# Changing a nanobody against a Bacillota SPRY domain containing protein

The starting design is a nanobody of 126 residues that sits against a SPRY domain containing protein from Bacillota, using all three of its CDR loops. The structures and binding effects described here come from computation, and none is an experimental finding.

Target sequence: MRILNQDNNIAVRNVLLMLTMEEAAELKDDLERLLSKKALNDHSHINDLEYEHELTISLYDENNIEEFDERIKKLIIQDE

Starting nanobody: QVQLVESGGGSVQAGGSLRLSCAASGNTDNILILGWFRQAPGKEREGVAALLKLLNFPYYADSVKGRFTVSLDNAKNTVYLQMNSLKPEDTALYYCAANTRGQGKRALLPEVYDYWGQGTQVTVSA

Modelled complex:
């Protein structure tokens, strides 16, 4: 697992996510889609109603990271 | 703080190809989404393509899928729009845009973009 704060581009070790029931249901459906397609760099966005918060979930394979931006490669390899 | 400069516009016959370039400069490390937009005379500005930069994941409007390709050269901080099989309805002023706030589900909406280029004209004749 790797966590990036996209507001400041800094790696995070701990995060608390507070989801509504509807947001959790959307995340569940999106995770099912991601696991079924198994496409690298495929992703999901979960937003609140007013688009003030965004969670982006992406799959990665540690042995196949060349398609990602250099910032993401650093995050995966170094956890920084 | 981000500056965007488009180039590569011009005139071409239907069925032809063009490649647009957008050079980004300034504080580019905070860019999350790079977008291409277009505006024809008397029409609203519309999203054409976008690139979720960190994941290198492209989005396309339905009208251009299979004909246009967005890509990024990180070494040059330059985003490209390869336009193939051009049609007269593709005639427009094309804009490059940068988003630093996220909202990836809305990547083809102009209101989520913070920085804009000046535009480059593409004209496709029948």
């Amino acid at each position: 697992m790797r966590i990036l704060n996209q507001d400041n581009n800094i790696a995070v070790r701990n995060v608390l996510l507070m989801l509504t029931m509807e947001e959790a249901a959307e995340l569940k459906d999106d995770l099912e889609r991601l696991l079924s397609k198994k496409a690298l760099n495929d992703h999901s966005h979960i937003n609140d109603l007013e688009y003030e918060h965004e969670l982006t979930i992406s799959l990665y394979d540690e042995n196949n990271i060349e398609e990602f931006d250099e910032r993401i490669k650093k995050l995966i390899i170094q956890d920084e | 703080q981000v500056q965007l400069v488009e180039s590569g516009g011009g005139s071409v016959q239907a069925g032809g190809s063009l490649r647009l370039s957008c050079a980004a400069s300034g504080n580019t490390d905070n860019i999350l989404i790079l977008g291409w937009f277009r505006q024809a005379p008397g029409k609203e500005r519309e999203g054409v393509a976008a690139l979720l930069k960190l994941l290198n994941f492209p989005y396309y409007a339905d009208s251009v899928k299979g004909r246009f390709t967005v890509s990024l050269d990180n070494a040059k901080n330059t985003v490209y729009l390869q336009m193939n099989s051009l049609k007269p309805e593709d005639t427009a002023l094309y804009y490059c845009a940068a988003n630093t706030r996220g909202q990836g589900k809305r990547a083809l909406l102009p209101e989520v973009y913070d920085y804009w280029g000046q535009g480059t004209q593409v004209t496709v004749s029948a």

Numbering runs sequentially along each chain, without an antibody scheme. Residues belong to the nanobody unless identified as the target's.

CDR2 forms the center of the interface. Leu52, Leu55, Phe57 and Tyr59 gather around target His43, Lys53 forms a salt bridge with target Asp69, and Leu54 rests against the helix carrying target Arg71 and Ile72. In CDR3, Gln103 and Gly104 hydrogen-bond through their backbone to target Glu54, while Lys105 pairs with target Glu26. CDR1 meets target Gln6 through Leu32.

## Trial 1: N30F/L32R

Problem: How does the starting design fare with N30F/L32R in CDR1?

Solution: It outperforms the start in silico, and both changes are kept. Asn30 has no lasting contact, whereas Phe30 lies against target Asn8 and Asn9. Arg32 preserves leucine's packing on target Gln6 and adds hydrogen bonds to Gln6 and Asn9. This amide-rich loop plausibly suits both a flat ring and a long hydrogen-bond donor, though their contributions cannot be separated.

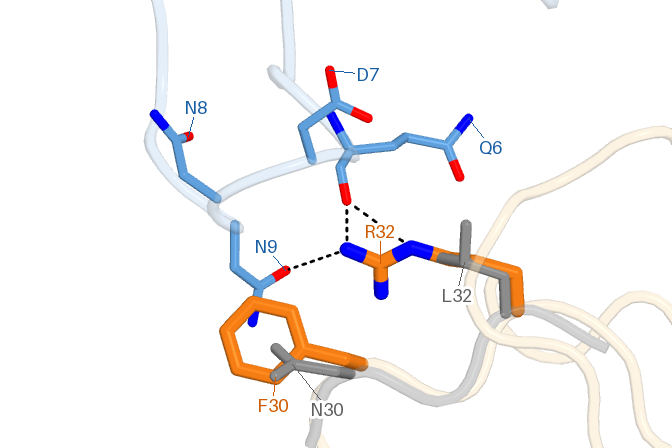
N30F and L32R beside target Gln6, Asp7, Asn8 and Asn9, with old side chains gray, new ones orange and target residues blue. These views use one predicted model apiece and draw its polar contacts as dashes; the text counts only contacts that most of the models share.

## Trial 2: R32F/L54S

Problem: What follows from R32F in CDR1 and L54S in CDR2?

Solution: The variant ranks lower than the best design so far and is dropped. Phe32 still touches target Gln6 but cannot make arginine's hydrogen bonds. Ser54 retains the backbone bond to target Asp69 and contact with Ile72, yet loses leucine's packing on target Gln6 and Asp69. Either loss could matter.

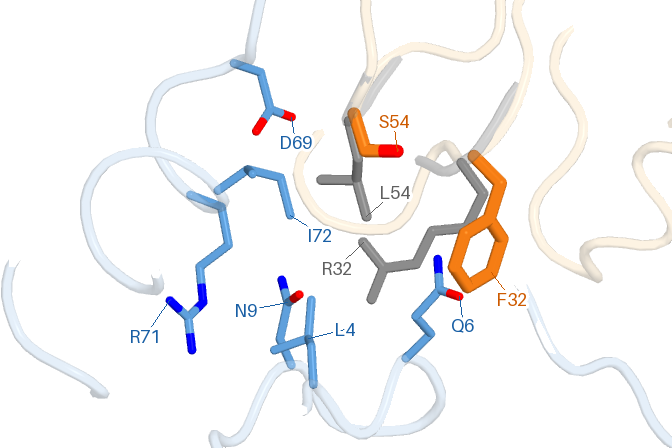
R32F and L54S near target Gln6, Asn9, Asp69 and Ile72.

## Trial 3: D29F/K105G

Problem: How does D29F in CDR1 fare alongside K105G in CDR3?

Solution: The pair underperforms in silico and is set aside. Phe29 packs against target Asn9, which Asp29 only grazes, but Phe30 and Arg32 lose their contacts with that residue. Gly105 gives up the salt bridge to target Glu26 and the bond to target His45's backbone, probably a costly exchange.

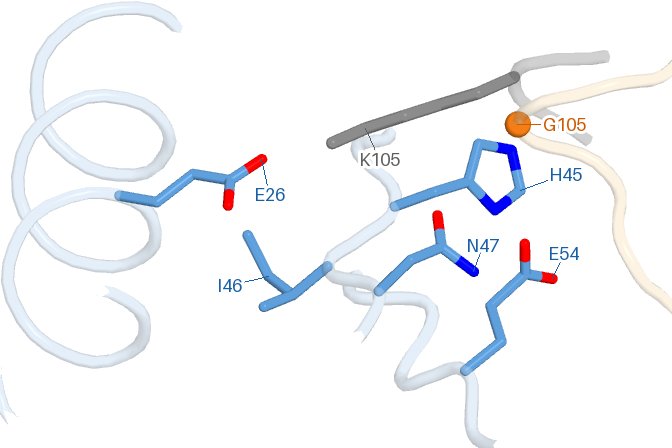
K105G near target Glu26, His45 and Glu54.

## Trial 4: F30S/R32Y/Y59F

Problem: What happens with F30S/R32Y in CDR1 and Y59F in CDR2?

Solution: This design ranks far lower and is discarded. It has no reliable modelled placement, so its contacts are unknown. The changes remove the ring beside target Asn8, the arginine bonding to target Gln6, and the hydroxyl that can bond to target His43 and His45.

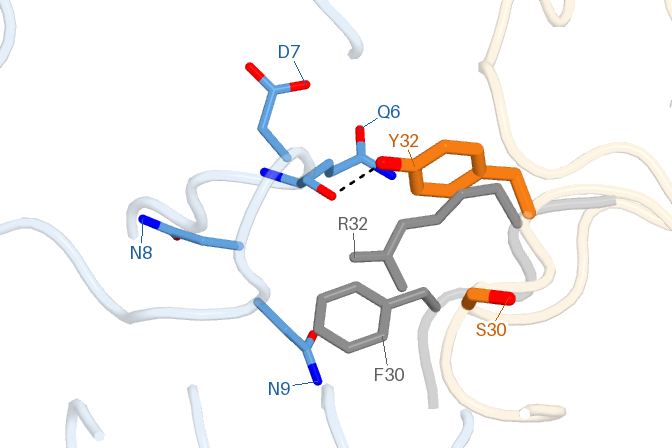
F30S and R32Y beside target Gln6, Asn8 and Asn9.

## Trial 5: R32K/F57Y/Q103R

Problem: Where does R32K/F57Y/Q103R, with a change in each CDR, rank?

Solution: It ranks lower, leaving the trial 1 design in place. Tyr57 and Arg103 reproduce their predecessors' contacts. Lys32 bonds to the backbone of target Gln6 but misses arginine's further bonds to Gln6 and Asn9, suggesting that the branched guanidinium group offers more than charge.

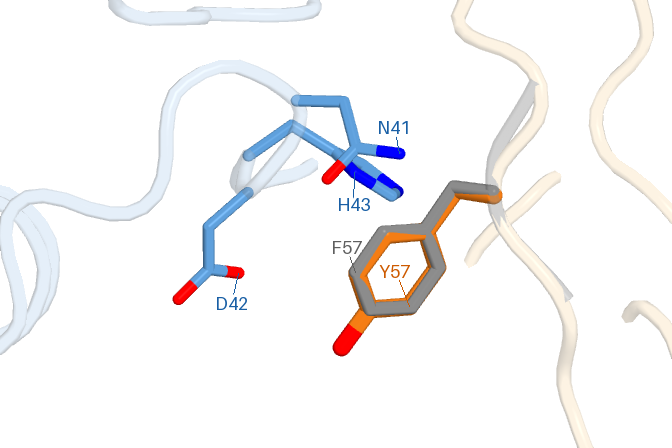
F57Y against target Asn41, Asp42 and His43.

## Trial 6: L54I/K105H

Problem: What is the effect of L54I in CDR2 with K105H in CDR3?

Solution: The variant underperforms heavily in silico and is not kept. Its position on the target is uncertain. Isoleucine branches nearer the backbone than leucine and may fit poorly beside target Asp69. Histidine, shorter than lysine and mostly neutral, is an unlikely replacement in the salt bridge to target Glu26.

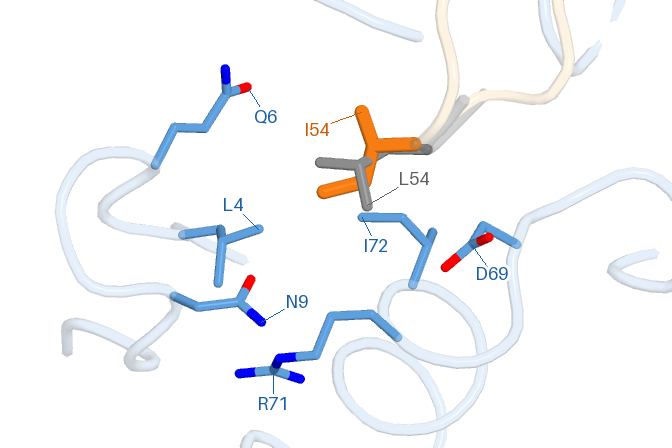
L54I near target Gln6, Asp69, Arg71 and Ile72.

## Trial 7: D29Y/R32N/L54S

Problem: How does the design respond to D29Y/R32N in CDR1 and L54S in CDR2?

Solution: It ranks lower, and the changes are dropped. Tyr29 gains a backbone bond to target Asn9 and packs on Asn9 and Arg71. However, the short Asn32 scarcely reaches target Gln6, Ser54 again sheds packing, and Asn56 loses its bond to target Glu67. These losses apparently outweigh the gains.

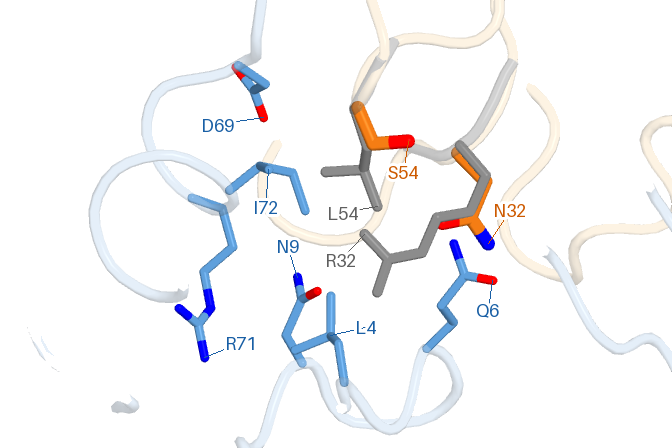
R32N and L54S near target Gln6, Asn9, Asp69 and Ile72.

## Trial 8: N56F/F57L

Problem: What comes of the neighboring CDR2 changes N56F/F57L?

Solution: The result ranks far lower and is abandoned, with no dependable pose to inspect. Phenylalanine cannot supply Asn56's side-chain bond to the backbone of target Glu67, and leucine removes the ring covering target Asn41, Asp42 and His43. Either may unsettle the loop.

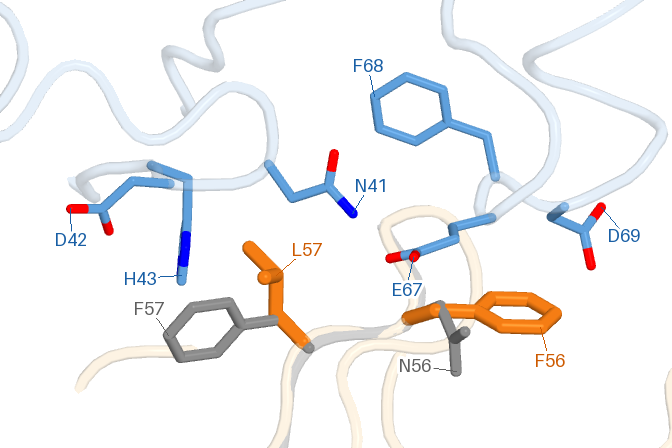
N56F and F57L near target Asn41, His43 and Glu67.

## Trial 9: F30L/L55K/K105T

Problem: How does F30L/L55K/K105T, spanning all three CDRs, compare?

Solution: It underperforms by a wide margin in silico and is discarded. No convincing complex emerges. Lys55 may bring an unwelcome charge to the spot where leucine nestles against target His43, Ser58 and Phe68, but the CDR1 ring and the partner of target Glu26 disappear too.

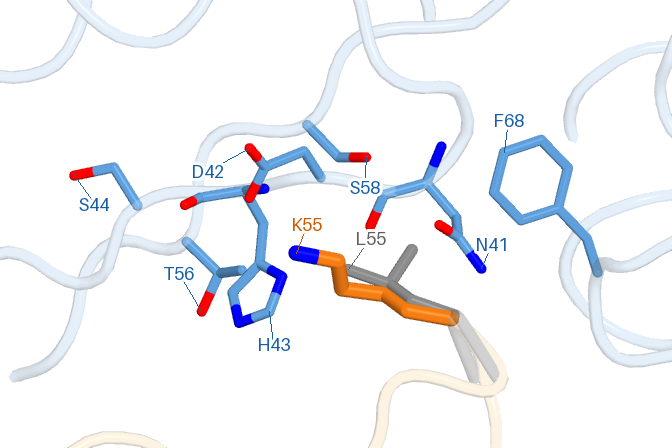
L55K, overlaid on the earlier design's pose, near target His43, Ser58 and Phe68.

## Trial 10: N56T/R106Y

Problem: What does N56T in CDR2 do together with R106Y in CDR3?

Solution: The pair ranks lower and is not carried forward. Thr56 preserves the bonds to target Asn41 and Glu67, and Tyr106 lies against target Tyr51 as arginine does. Lys105 loses its bond to target His45's backbone, but the contacts otherwise explain little.

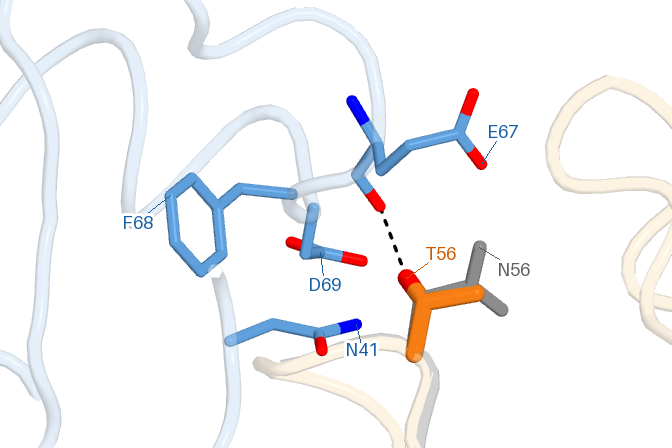
N56T near target Asn41, Glu67 and Asp69.

## Trial 11: L52P/Q103E/G104I

Problem: How does L52P in CDR2 combine with Q103E/G104I in CDR3?

Solution: The combination ranks far lower and is dropped. Without a trustworthy pose, explanations are tentative. Proline may distort the stretch facing target His43 and His45, Glu103 places negative charge near target Glu54, and the branched Ile104 could disturb the backbone bonding there.

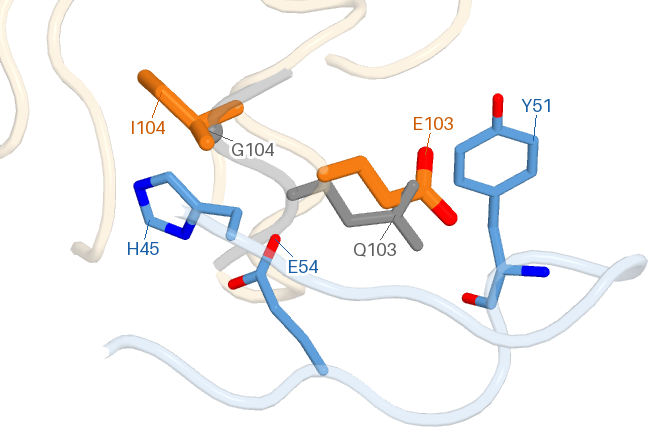
Q103E and G104I near target His45, Tyr51 and Glu54.

## Trial 12: D29F/F30N

Problem: What if D29F/F30N moves the CDR1 phenylalanine one place earlier?

Solution: This underperforms in silico, so Phe30 stays. Phe29 reaches target Asn9, but Asn30 makes no persistent contact, and the packing on target Asn8 is lost. The ring seems better placed at position 30, although losing Asp29 may also count.

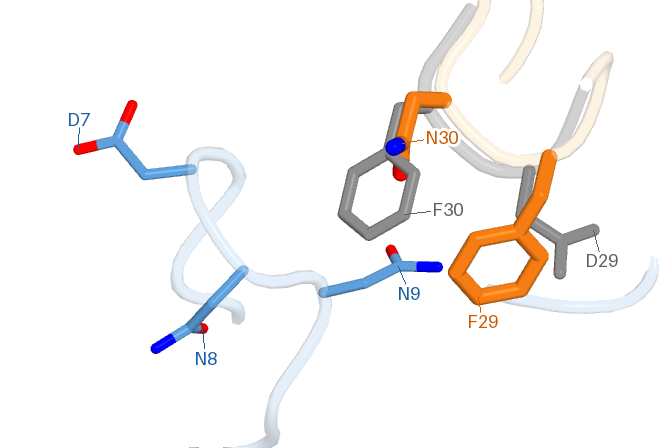
D29F and F30N beside target Asp7, Asn8 and Asn9.

## Trial 13: L55M/K105S/R106I

Problem: Where do L55M in CDR2 and K105S/R106I in CDR3 leave the design?

Solution: It ranks lower, and the set is not adopted. Met55 keeps its contacts with target Asn41 and His43 but misses target Ser58 and Phe68. Ser105 bonds to target Asn47 and Glu54, perhaps too little to replace the Glu26 salt bridge. Ile106 still packs on target Tyr51, while Gln103 no longer does.

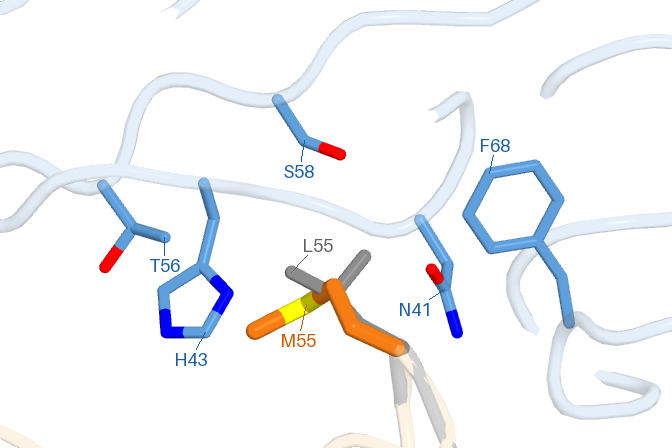
L55M near target Asn41, His43, Ser58 and Phe68.

## Trial 14: F57L/R106L

Problem: How do F57L in CDR2 and R106L in CDR3 perform?

Solution: They underperform in silico and are set aside. Leu57 touches target Asn41 and His43 but not Asp42, suggesting that a ring covers this loop better. Leu106 maintains contact with target Tyr51, though Gln103 again loses its packing there.

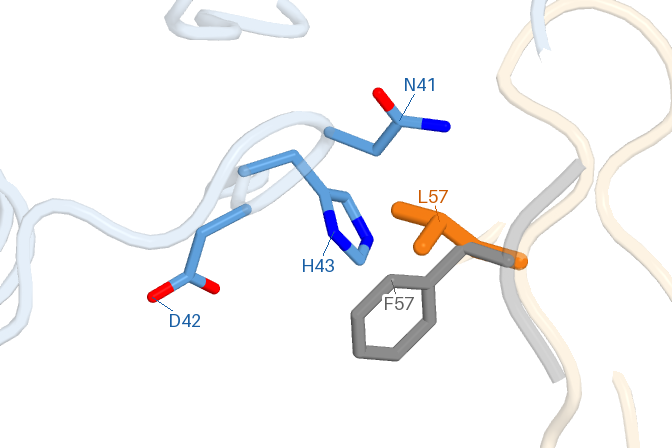
F57L against target Asn41, Asp42 and His43.

## Trial 15: L52E/L55M/F57Y

Problem: What results from L52E/L55M/F57Y, all in CDR2?

Solution: The variant outperforms the trial 1 design in silico and becomes the best design so far. Glu52 adds hydrogen bonds to target His43 and His45, which leucine only rests against, while Tyr59 loses its bond to His45. Met55 now covers target Asn41, His43, Ser58 and Phe68, and Tyr57 lies where phenylalanine did. A carboxylate is a plausible partner for histidines, but this trial does not isolate it. L55M and F57Y each appear earlier in lower-ranking combinations, so context seems to matter.

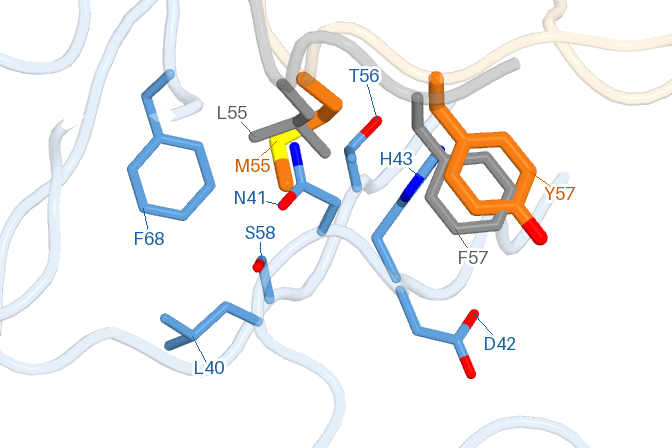
L55M and F57Y near target Asn41, His43, Ser58 and Phe68.

## Trial 16: R32L/Q103G/G104P

Problem: What is the outcome of R32L in CDR1 with Q103G/G104P in CDR3?

Solution: It ranks far lower than the trial 15 design and is discarded. Leu32 touches target Gln6 without arginine's hydrogen bonds. Gly103 keeps the backbone bond to target Glu54 but loses hold of target Tyr51. Pro104 packs on target His45, evidently without offsetting these losses.

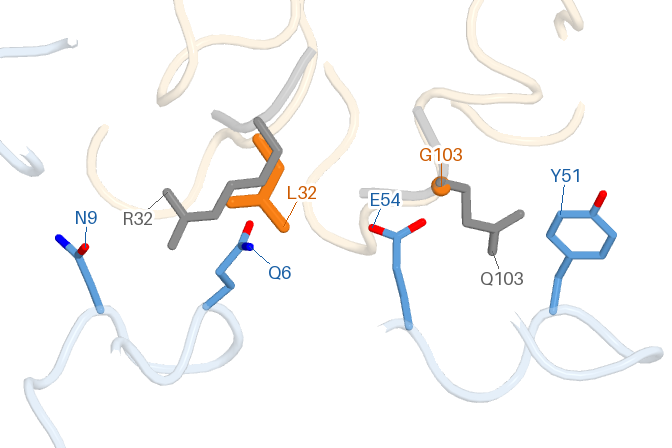
R32L and Q103G near target Gln6, Asn9, Tyr51 and Glu54.

## Trial 17: G104H/L108F

Problem: How does G104H/L108F in CDR3 compare with the best design so far?

Solution: It ranks higher, and both changes are kept. Gly104 only brushes target His45 and Glu54 in the trial 15 design. His104 packs against both and bonds to Glu54 through its backbone and side chain, so a polar ring appears to suit this site. Position 108 has no lasting target contact before or after, though an indirect contribution remains possible.

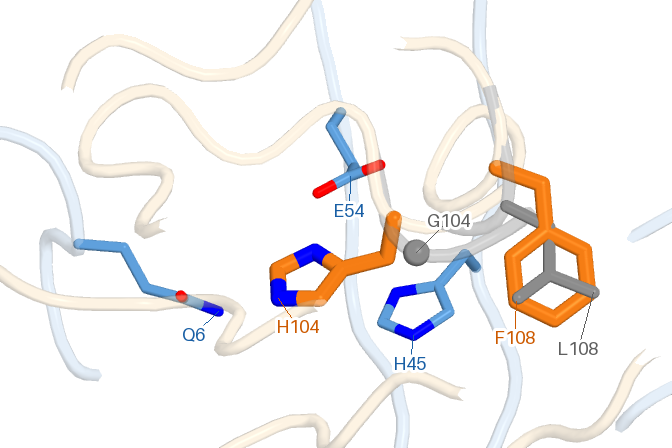
G104H and L108F with target Gln6, His45 and Glu54.

## Trial 18: F30M/Y57L

Problem: What happens with F30M in CDR1 and Y57L in CDR2?

Solution: The pair underperforms markedly in silico and is dropped. Met30 keeps the contacts with target Asn8 and Asn9 and adds Asp7. Leu57, however, loses target Asn41, while Met55 and Tyr59 lose their bonds to target Asn41 and His43, respectively. The ring at position 57 may help hold its neighbors in place.

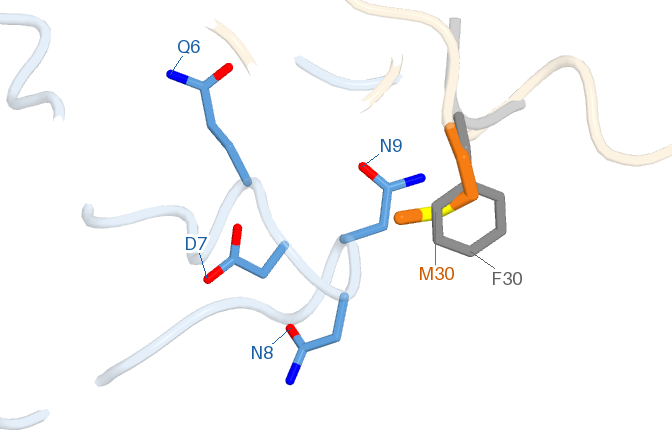
F30M beside target Asp7, Asn8 and Asn9.

## What this target wants from a binder

The best design overall comes from trial 17 and carries N30F/L32R/L52E/L55M/F57Y/G104H/L108F. It ranks far higher than the start, and its predicted interface is moderately confident.

Final nanobody: QVQLVESGGGSVQAGGSLRLSCAASGNTDFIRILGWFRQAPGKEREGVAALEKLMNYPYYADSVKGRFTVSLDNAKNTVYLQMNSLKPEDTALYYCAANTRGQHKRAFLPEVYDYWGQGTQVTVSA

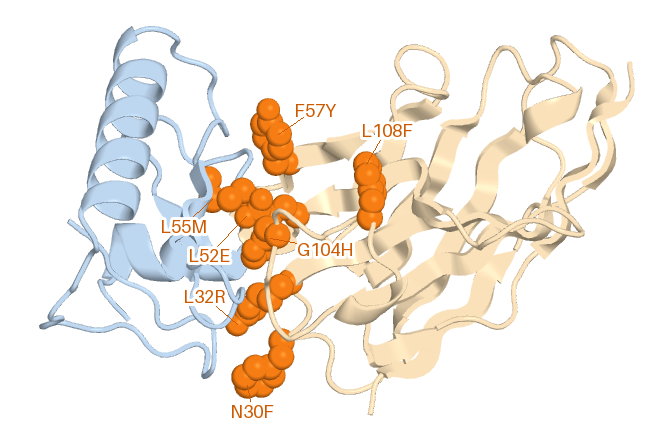
The whole final complex, with the target pale blue, the nanobody pale orange and side chains that differ from the start as orange spheres.

In CDR1, the predictions favor a ring at position 30 against target Asn8 and Asn9, and arginine at 32 bonding to target Gln6 and Asn9.

In CDR2, they favor Glu52 facing target His43 and His45, Leu54 against the target helix, a nonpolar side chain at 55 reaching target Phe68, and an aromatic ring at 57 over target Asn41 and His43. Lys53, never varied, pairs with target Asp69, while the polar Asn56 and Tyr59 bond to target Glu67 and His43.

In CDR3, they favor Gln103 and Arg106 against target Tyr51, His104 bonding to target Glu54, and a long, positive Lys105 reaching target Glu26.

The predictions weigh against replacing Arg32 or Lys105, shrinking Leu54, putting leucine at 57, or introducing proline at 52 or 104. Every trial combines changes, so each single-position preference remains an inference.